The target was the Ig-like C2-type domain of mouse Semaphorin-3A.

Target sequence: PSLEERIIYGVENSSTFLECSPKSQRALVYWQFQRRNEDRKEEIRMGDHIIRTEQGLLLRSLQKKDSGNYLCHAVEHGFMQTLLKVT

Starting binder: SSIAAEVADAFGGQIRYIERLLREARRSGDKAAARAKFAELRAQAGNLLRQIRNQLRKVRAQLDPDNPEQLALLRVLRRLRRQARRLLRRIRRQ

The two are predicted to dock like this:
Amino acid sequence: PSLEERIIYGVENSSTFLECSPKSQRALVYWQFQRRNEDRKEEIRMGDHIIRTEQGLLLRSLQKKDSGNYLCHAVEHGFMQTLLKVT
Amino acid sequence: SSIAAEVADAFGGQIRYIERLLREARRSGDKAAARAKFAELRAQAGNLLRQIRNQLRKVRAQLDPDNPEQLALLRVLRRLRRQARRLLRRIRRQ
């Protein structure tokens, strides 16, 4: 599988958007979060803080603890990694 | 519609933050680090412009001309597209 990486900036107490638009419109997408300098990956819990959309994730009320790697897995197509830096 | 407006607000925040980083990079005394930062910011501004264009296409495709919320969102996204284009142009001149 191929790996794409990008860096996205976020501002504390604001919202940001993390794109994931696989080329196949029928690709199933799931997300993991990995804090920097940790091996463990967590499944992202959707809710009031993190909203799933067709084009990616809307993250609300950003806090510094939200910084880290967001992995978007498109089943059978690979994944994309986005490093979110909250300031 | 509330979610789409929030995504647009997020684009605005990203534009403002990239502008701040551009100003900081322009003040740097380390020219090699500044050049690398300009390339990074150019890529991020280009990616942001692409995302704004994608959202514009979706809003236009589903536009109800009698829905003032959708019309207002369309105006906001067009303004953000102009801002992102100008930002990308500024970074390219560096």
């Amino acid at each position: 599988p191929s790996l794409e990486e990008r860096i996205i900036y976020g501002v504390e107490n604001s919202s940001t958007f993390l794109e994931c638009s696989p080329k196949s419109q029928r690709a199933l997408v799931y997300w993991q979060f990995q804090r920097r300098n940790e091996d463990r990956k967590e499944e992202i819990r959707m809710g009031d803080h993190i909203i799933r959309t067709e084009q990616g994730l809307l993250l609300r009320s950003l806090q510094k603890k939200d910084s880290g790697n967001y992995l978007c897995h498109a089943v059978e197509h690979g994944f994309m990694q986005t490093l979110l830096k909250v300031t | 519609s509330s979610i789409a407006a929030e995504v647009a607000d997020a684009f605005g925040g990203q534009i403002r933050y990239i502008e701040r980083l551009l100003r900081e990079a322009r003040r740097s005394g380390d020219k090699a680090a500044a050049r690398a930062k300009f390339a990074e910011l150019r890529a991020q501004a280009g990616n942001l412009l692409r995302q704004i264009r994608n959202q514009l296409r979706k809003v236009r495709a589903q536009l109800d001309p009698d829905n003032p919320e959708q019309l207002a969102l369309l105006r906001v996204l067009r303004r953000l597209r102009r801002q992102a284009r100008r930002l990308l142009r500024r970074i390219r001149r560096q």

Structures and outcomes alike were computed rather than measured, with each edit judged by its predicted effect on the interface.

The first design changed alanine 10 to leucine and phenylalanine 11 to valine in the binder's first helix. Ala10 had rested against the target's Ser15 and Thr16, and Phe11 against the target's Phe17. This design scored far below the start, which remained the working design, and no reliable binding pose emerged. Leucine may have crowded a close approach, or valine may have removed useful aromatic packing.

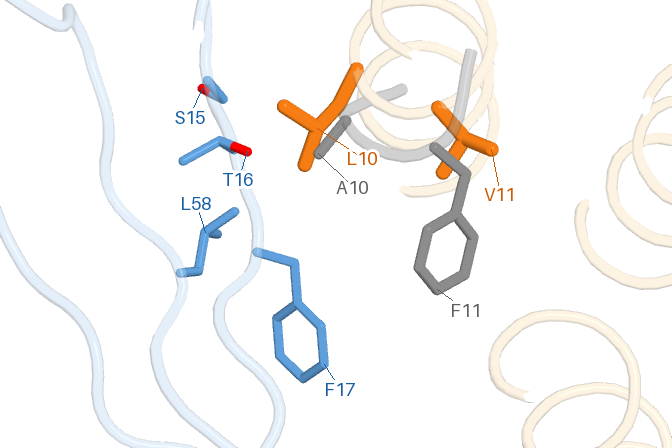
Alanine 10 to leucine and phenylalanine 11 to valine, overlaid on the earlier pose, with old side chains gray, new ones orange and the target's Ser15, Thr16, Phe17 and Leu58 blue. In every panel, a dashed line is a polar contact in that particular model; a bond that most other predictions lack is treated as absent in the text.

The next design edited the second helix, changing glutamine 44 to proline and glutamine 55 to threonine. Gln44 had hydrogen-bonded to the backbone of the target's Ile7 and touched its Tyr9, while the binder's Gln55 had hydrogen-bonded to the target's Gln55. Predicted affinity increased, and this became the working design. Pro44 and Thr55 packed against Tyr9 and Gln55 without those hydrogen bonds. Among other shifts, the binder's Leu41 met Tyr9 as Leu21 and Glu40 left it, and Asn47 touched the target's Arg6. The shorter side chains may have let the helix settle differently, though neither edit was tested alone.

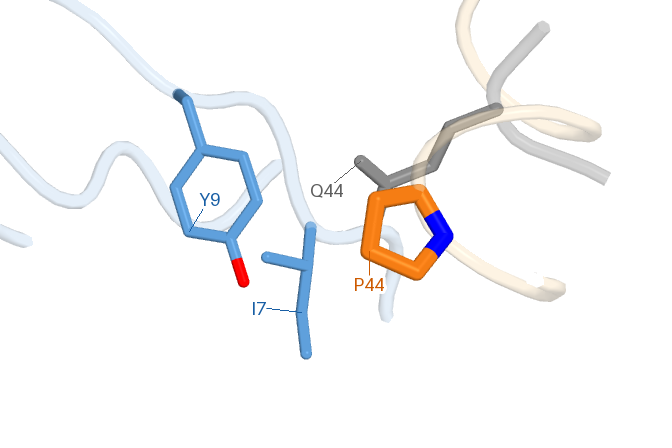
Glutamine 44 to proline, with the target's Ile7 and Tyr9.

Valine 7 to alanine followed, at a first-helix position that lay against the target's Phe17. The edit was predicted to diminish binding sharply, and the binder could no longer be placed with confidence. Valine's two methyl groups probably supplied hydrophobic contact with the ring that alanine was too short to provide.

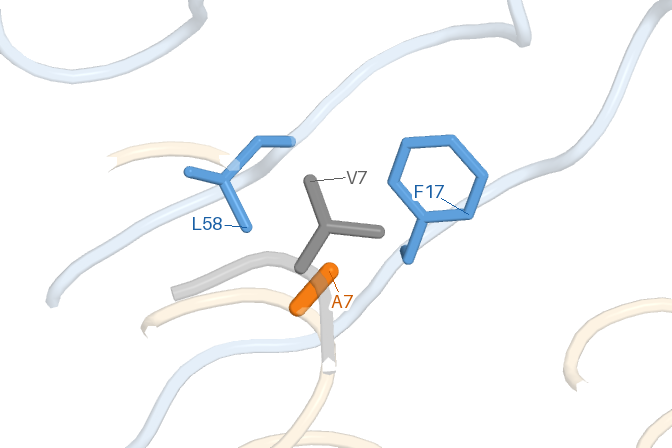
Valine 7 to alanine, with the target's Phe17 and Leu58.

Another design changed leucine 41 to phenylalanine, where the second helix met the target's Tyr9. It scored below the working design. Phe41 still touched Tyr9, so the contacts did not explain the drop, although a flat, rigid ring may have fitted less well than leucine.

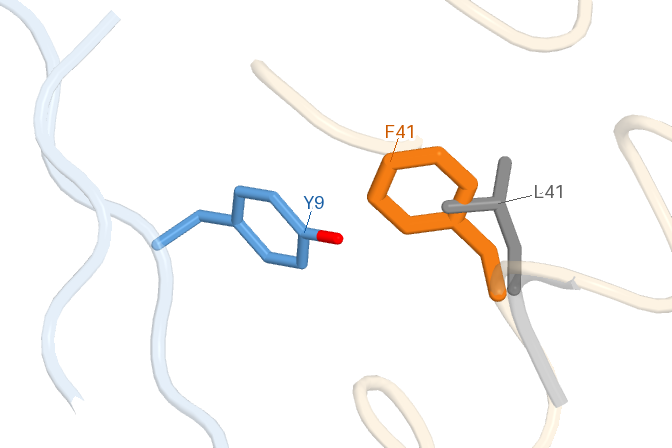
Leucine 41 to phenylalanine, with the target's Tyr9.

Farther along that helix, the edit was asparagine 47 to histidine. Asn47 had touched the target's Arg6 and hydrogen-bonded to the backbone of its Ile7. The edit was predicted to boost binding and joined the working design. His47 kept both interactions, and others appeared: the binder's Ile18 reached Tyr9, Pro44 reached Ile7, and Gln51 hydrogen-bonded to the backbone of the target's Glu19. Histidine may have suited this strand because it offered a broader packing face while still satisfying the backbone.

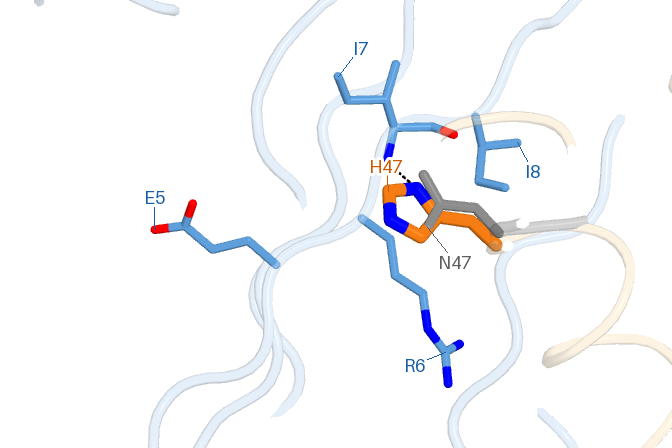
Asparagine 47 to histidine, with the target's Glu5, Arg6, Ile7 and Ile8.

Glutamine 14 to aspartate altered a first-helix residue that had hydrogen-bonded to the target's Thr16 and to the backbone of its Phe17. Predicted affinity fell steeply, and the modelled pose became uncertain. Aspartate is shorter, charged and normally unable to donate a side-chain hydrogen bond, so it probably could not reproduce glutamine's pairing with the strand.

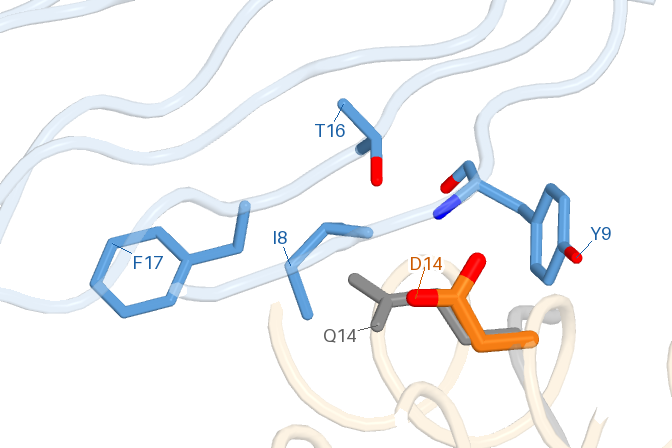
Glutamine 14 to aspartate, overlaid on the earlier pose, with the target's Ile8, Tyr9, Thr16 and Phe17.

Leucine 41 to histidine was then paired with leucine 48 to phenylalanine. Leu41 had packed against the target's Tyr9, whereas Leu48 had only grazed its Ile8. The design scored far below the working design. His41 touched Tyr9 and even hydrogen-bonded to it, but the binder's Ile18 lost that ring, and Phe48 had no consistent target partner. A ring at position 41 may again have fitted poorly, though the two effects could not be separated.

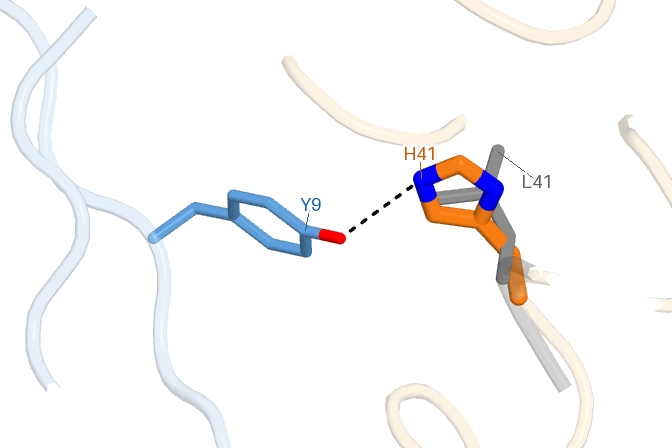
Leucine 41 to histidine, with the target's Tyr9.

The following design combined tyrosine 17 to phenylalanine with glutamine 51 to methionine. Tyr17 had covered the target's Tyr9, Val11 and Thr87, hydrogen-bonding to the threonine. Gln51 had touched the target's Arg6, Ile8 and Glu19 and bonded to the Glu19 backbone. Predicted affinity hardly moved, and the working design stayed. Both replacements kept the packing without the hydrogen bonds, and Met51 also reached the target's Leu18. The binder's Gln14 lost its backbone bond, and Ile18 and Pro44 each lost a contact, so gains and losses may have balanced.

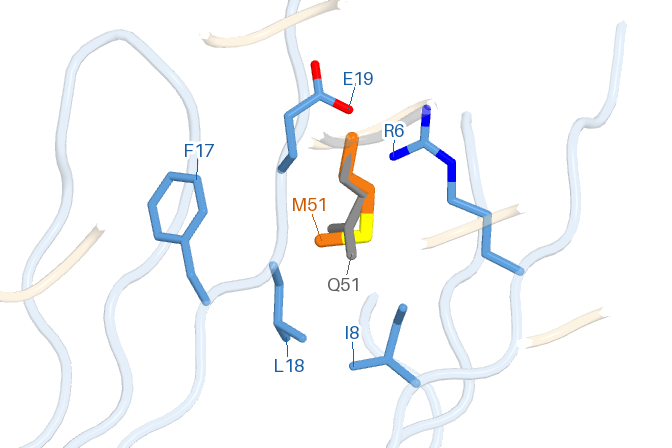
Glutamine 51 to methionine, with the target's Arg6, Ile8, Phe17, Leu18 and Glu19.

Tyrosine 17 to phenylalanine was also tried with lysine 58 to histidine. Tyr17 had the contacts just described, and Lys58 had lain against the target's Gln55. The design scored about level with the working design and was not kept. His58 retained Gln55, added the target's Ser21 and hydrogen-bonded to the backbone of its Pro22, while the binder's Ile18 lost Tyr9. The new phenylalanine again preserved the packing, suggesting that the ring mattered more than the hydroxyl.

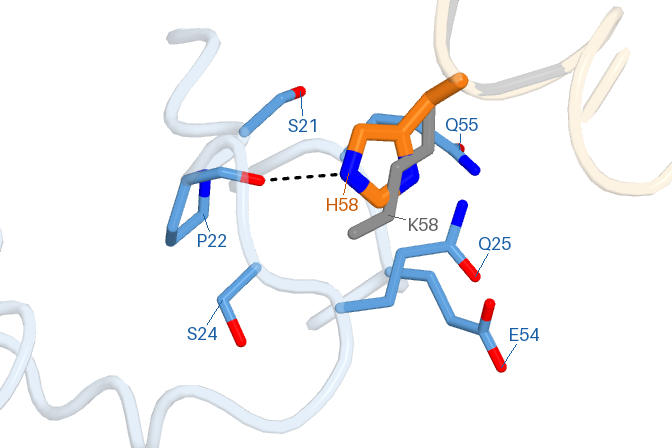
Lysine 58 to histidine, with the target's Ser21, Pro22, Ser24, Gln25, Glu54 and Gln55.

Glutamate 6 to aspartate shortened a first-helix residue that had touched the target's Leu58 and formed a salt bridge with its Arg60. Predicted affinity decreased. Both contacts survived, leaving the cause unclear. Aspartate may have reached the arginine less comfortably, and it generally favors helices less than glutamate does.

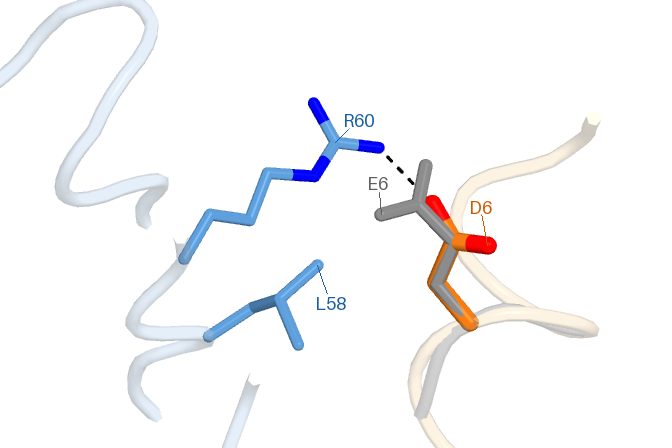
Glutamate 6 to aspartate, with the target's Leu58 and Arg60.

Glutamine 14 to tyrosine came together with asparagine 54 to tyrosine. Gln14 had bonded to the target's Thr16 and Phe17 backbone, and Asn54, in the second helix, had touched and hydrogen-bonded to the target's Glu19. The pair was predicted to diminish binding greatly and yielded no dependable pose. Either bulky ring could have disrupted the bonding geometry of the amide it replaced.

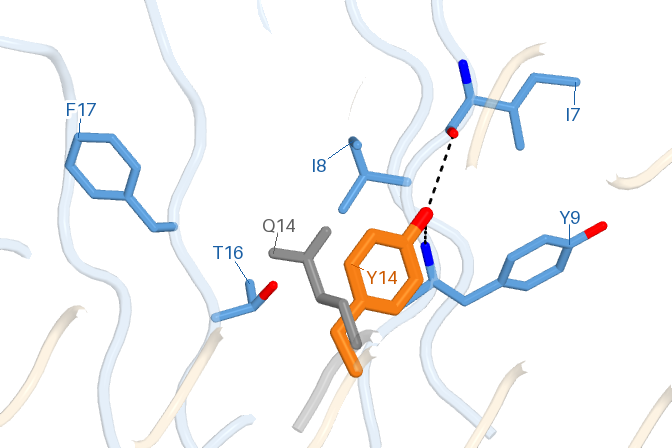
Glutamine 14 to tyrosine, with the target's Ile7, Ile8, Tyr9, Thr16 and Phe17.

One design changed isoleucine 3 to methionine, glutamate 6 to aspartate and arginine 57 to lysine. Ile3 had packed against the target's Ile51 and Leu58, Glu6 had engaged Leu58 and Arg60, and Arg57 had hydrogen-bonded to the backbone of the target's Ser21. It scored far below the working design, with no trustworthy placement. Asp6 alone had cost less, so the flexible methionine, the loss of arginine's bonding group, or both probably added to the decline.

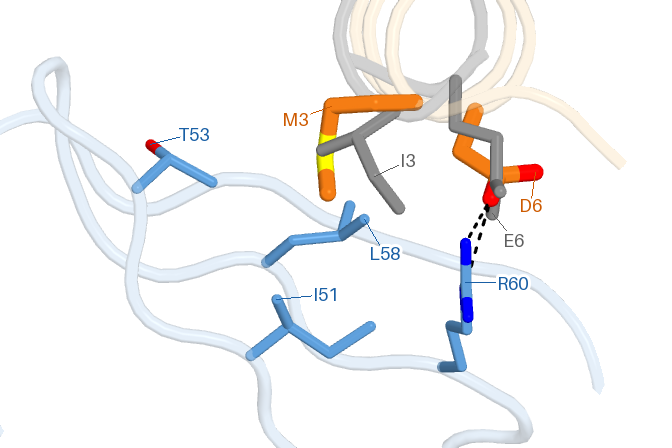
Isoleucine 3 to methionine and glutamate 6 to aspartate, with the target's Ile51, Thr53, Leu58 and Arg60.

Glutamine 51 to methionine was then tested alone, replacing the residue that touched the target's Arg6, Ile8 and Glu19 and bonded to the Glu19 backbone. Predicted affinity was essentially unchanged, and the working design kept Gln51. Methionine again added the target's Leu18, while the binder's Ile18 lost Tyr9. Extra hydrophobic contact apparently offset the missing hydrogen bond.

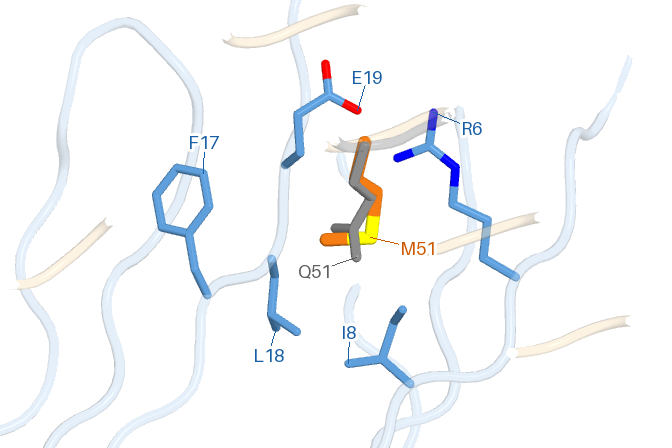
Glutamine 51 to methionine on its own, with the target's Arg6, Ile8, Phe17, Leu18 and Glu19.

Glycine 13 to threonine, leucine 48 to phenylalanine and lysine 58 to histidine were made together. Gly13 had no stable target contact, Leu48 had skimmed the target's Ile8, and Lys58 had touched its Gln55. This design scored above the working design and replaced it. Thr13 reached the target's Val11, and His58 spanned the loop residues Ser21, Glu54 and Gln55, while Phe48 found no lasting partner. The binder's Ala10 regained Ser15 and Gln14 gained Ile8. Broader packing may explain the gain, but no single edit could be credited. The tolerance of Phe48 here also pointed to His41 as the likelier cause of the earlier drop.

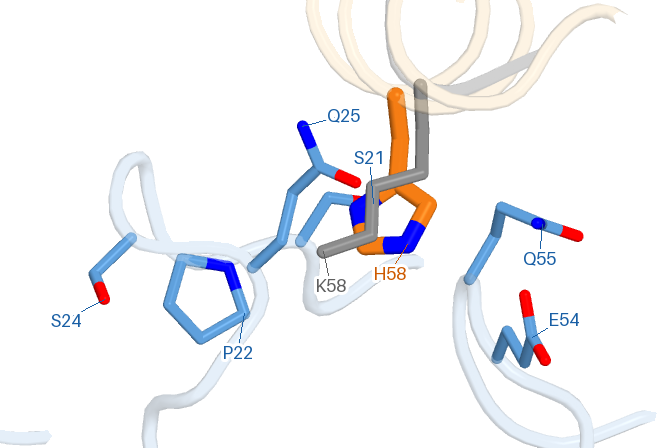
Lysine 58 to histidine in the three-edit design, with the target's Ser21, Pro22, Ser24, Gln25, Glu54 and Gln55.

Alanine 10 to lysine was combined with glutamine 14 to asparagine and leucine 41 to methionine. Ala10 had sat against the target's Ser15, Thr16 and Phe17, Gln14 had touched Ile8 and bonded to Thr16 and the Phe17 backbone, and Leu41 had touched Tyr9. Predicted affinity decreased greatly, and no convincing pose was found. Lysine may have been too large and asparagine too short, although any of the three edits could have contributed.

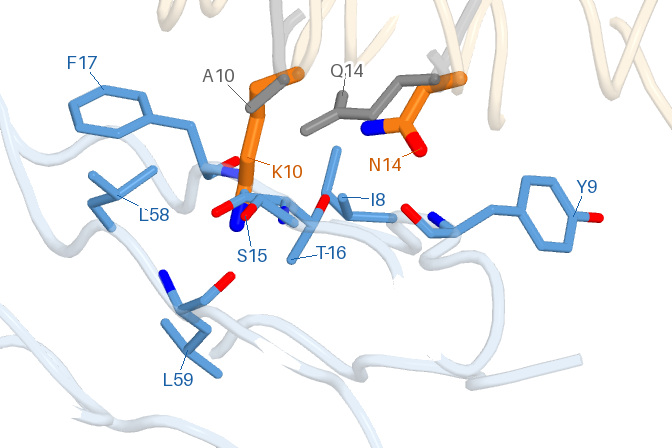
Alanine 10 to lysine and glutamine 14 to asparagine, overlaid on the earlier pose, with the target's Ile8, Tyr9, Ser15, Thr16, Phe17, Leu58 and Leu59.

Another design changed glutamate 6 to asparagine, valine 59 to methionine and alanine 61 to leucine. Glu6 had engaged the target's Leu58 and Arg60, Val59 had packed against its Gln55, and Ala61 had brushed its Gln25. The edits were predicted to diminish binding. Asn6 kept Leu58 but lost the salt bridge, Met59 scarcely met Gln55, and Leu61 gained packing with Gln25. The losses plausibly outweighed that gain.

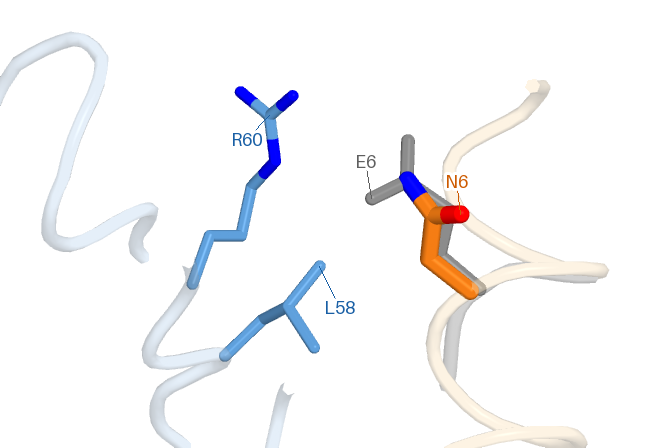
Glutamate 6 to asparagine, with the target's Leu58 and Arg60.

The best design overall carried Thr13, Pro44, His47, Phe48, Thr55 and His58. It scored far above the start and had a confidently predicted interface.

Final binder: SSIAAEVADAFGTQIRYIERLLREARRSGDKAAARAKFAELRAPAGHFLRQIRNTLRHVRAQLDPDNPEQLALLRVLRRLRRQARRLLRRIRRQ

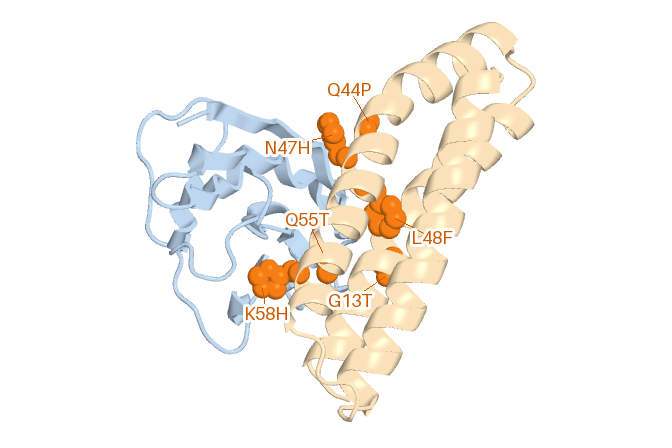
The whole final complex, with the target pale blue, the binder pale orange and side chains that differ from the start as orange spheres.

On the binder's first helix, the predictions favored a close fit around the target's Thr16 and Phe17. Val7 supplied hydrophobic bulk, Gln14 a long neutral amide for hydrogen bonding, and Glu6 a full-length acid for the target's Arg60. Ala10 and Phe11 also looked worth keeping, though they were changed only in combinations. At binder position 17, either tyrosine or phenylalanine could cover the target's Tyr9, Val11 and Thr87.

On the second helix, the predictions favored leucine at 41 against the target's Tyr9 and histidine at 47 along its Arg6 and Ile7, the only single edit predicted to help. Position 51 accepted glutamine or methionine. Pro44 with Thr55, and Thr13 with Phe48 and His58, were supported only as sets. The predictions argued against shortening binder residues 6 or 7, replacing Gln14, enlarging Ala10, or putting a ring at 41, even one that added a hydrogen bond.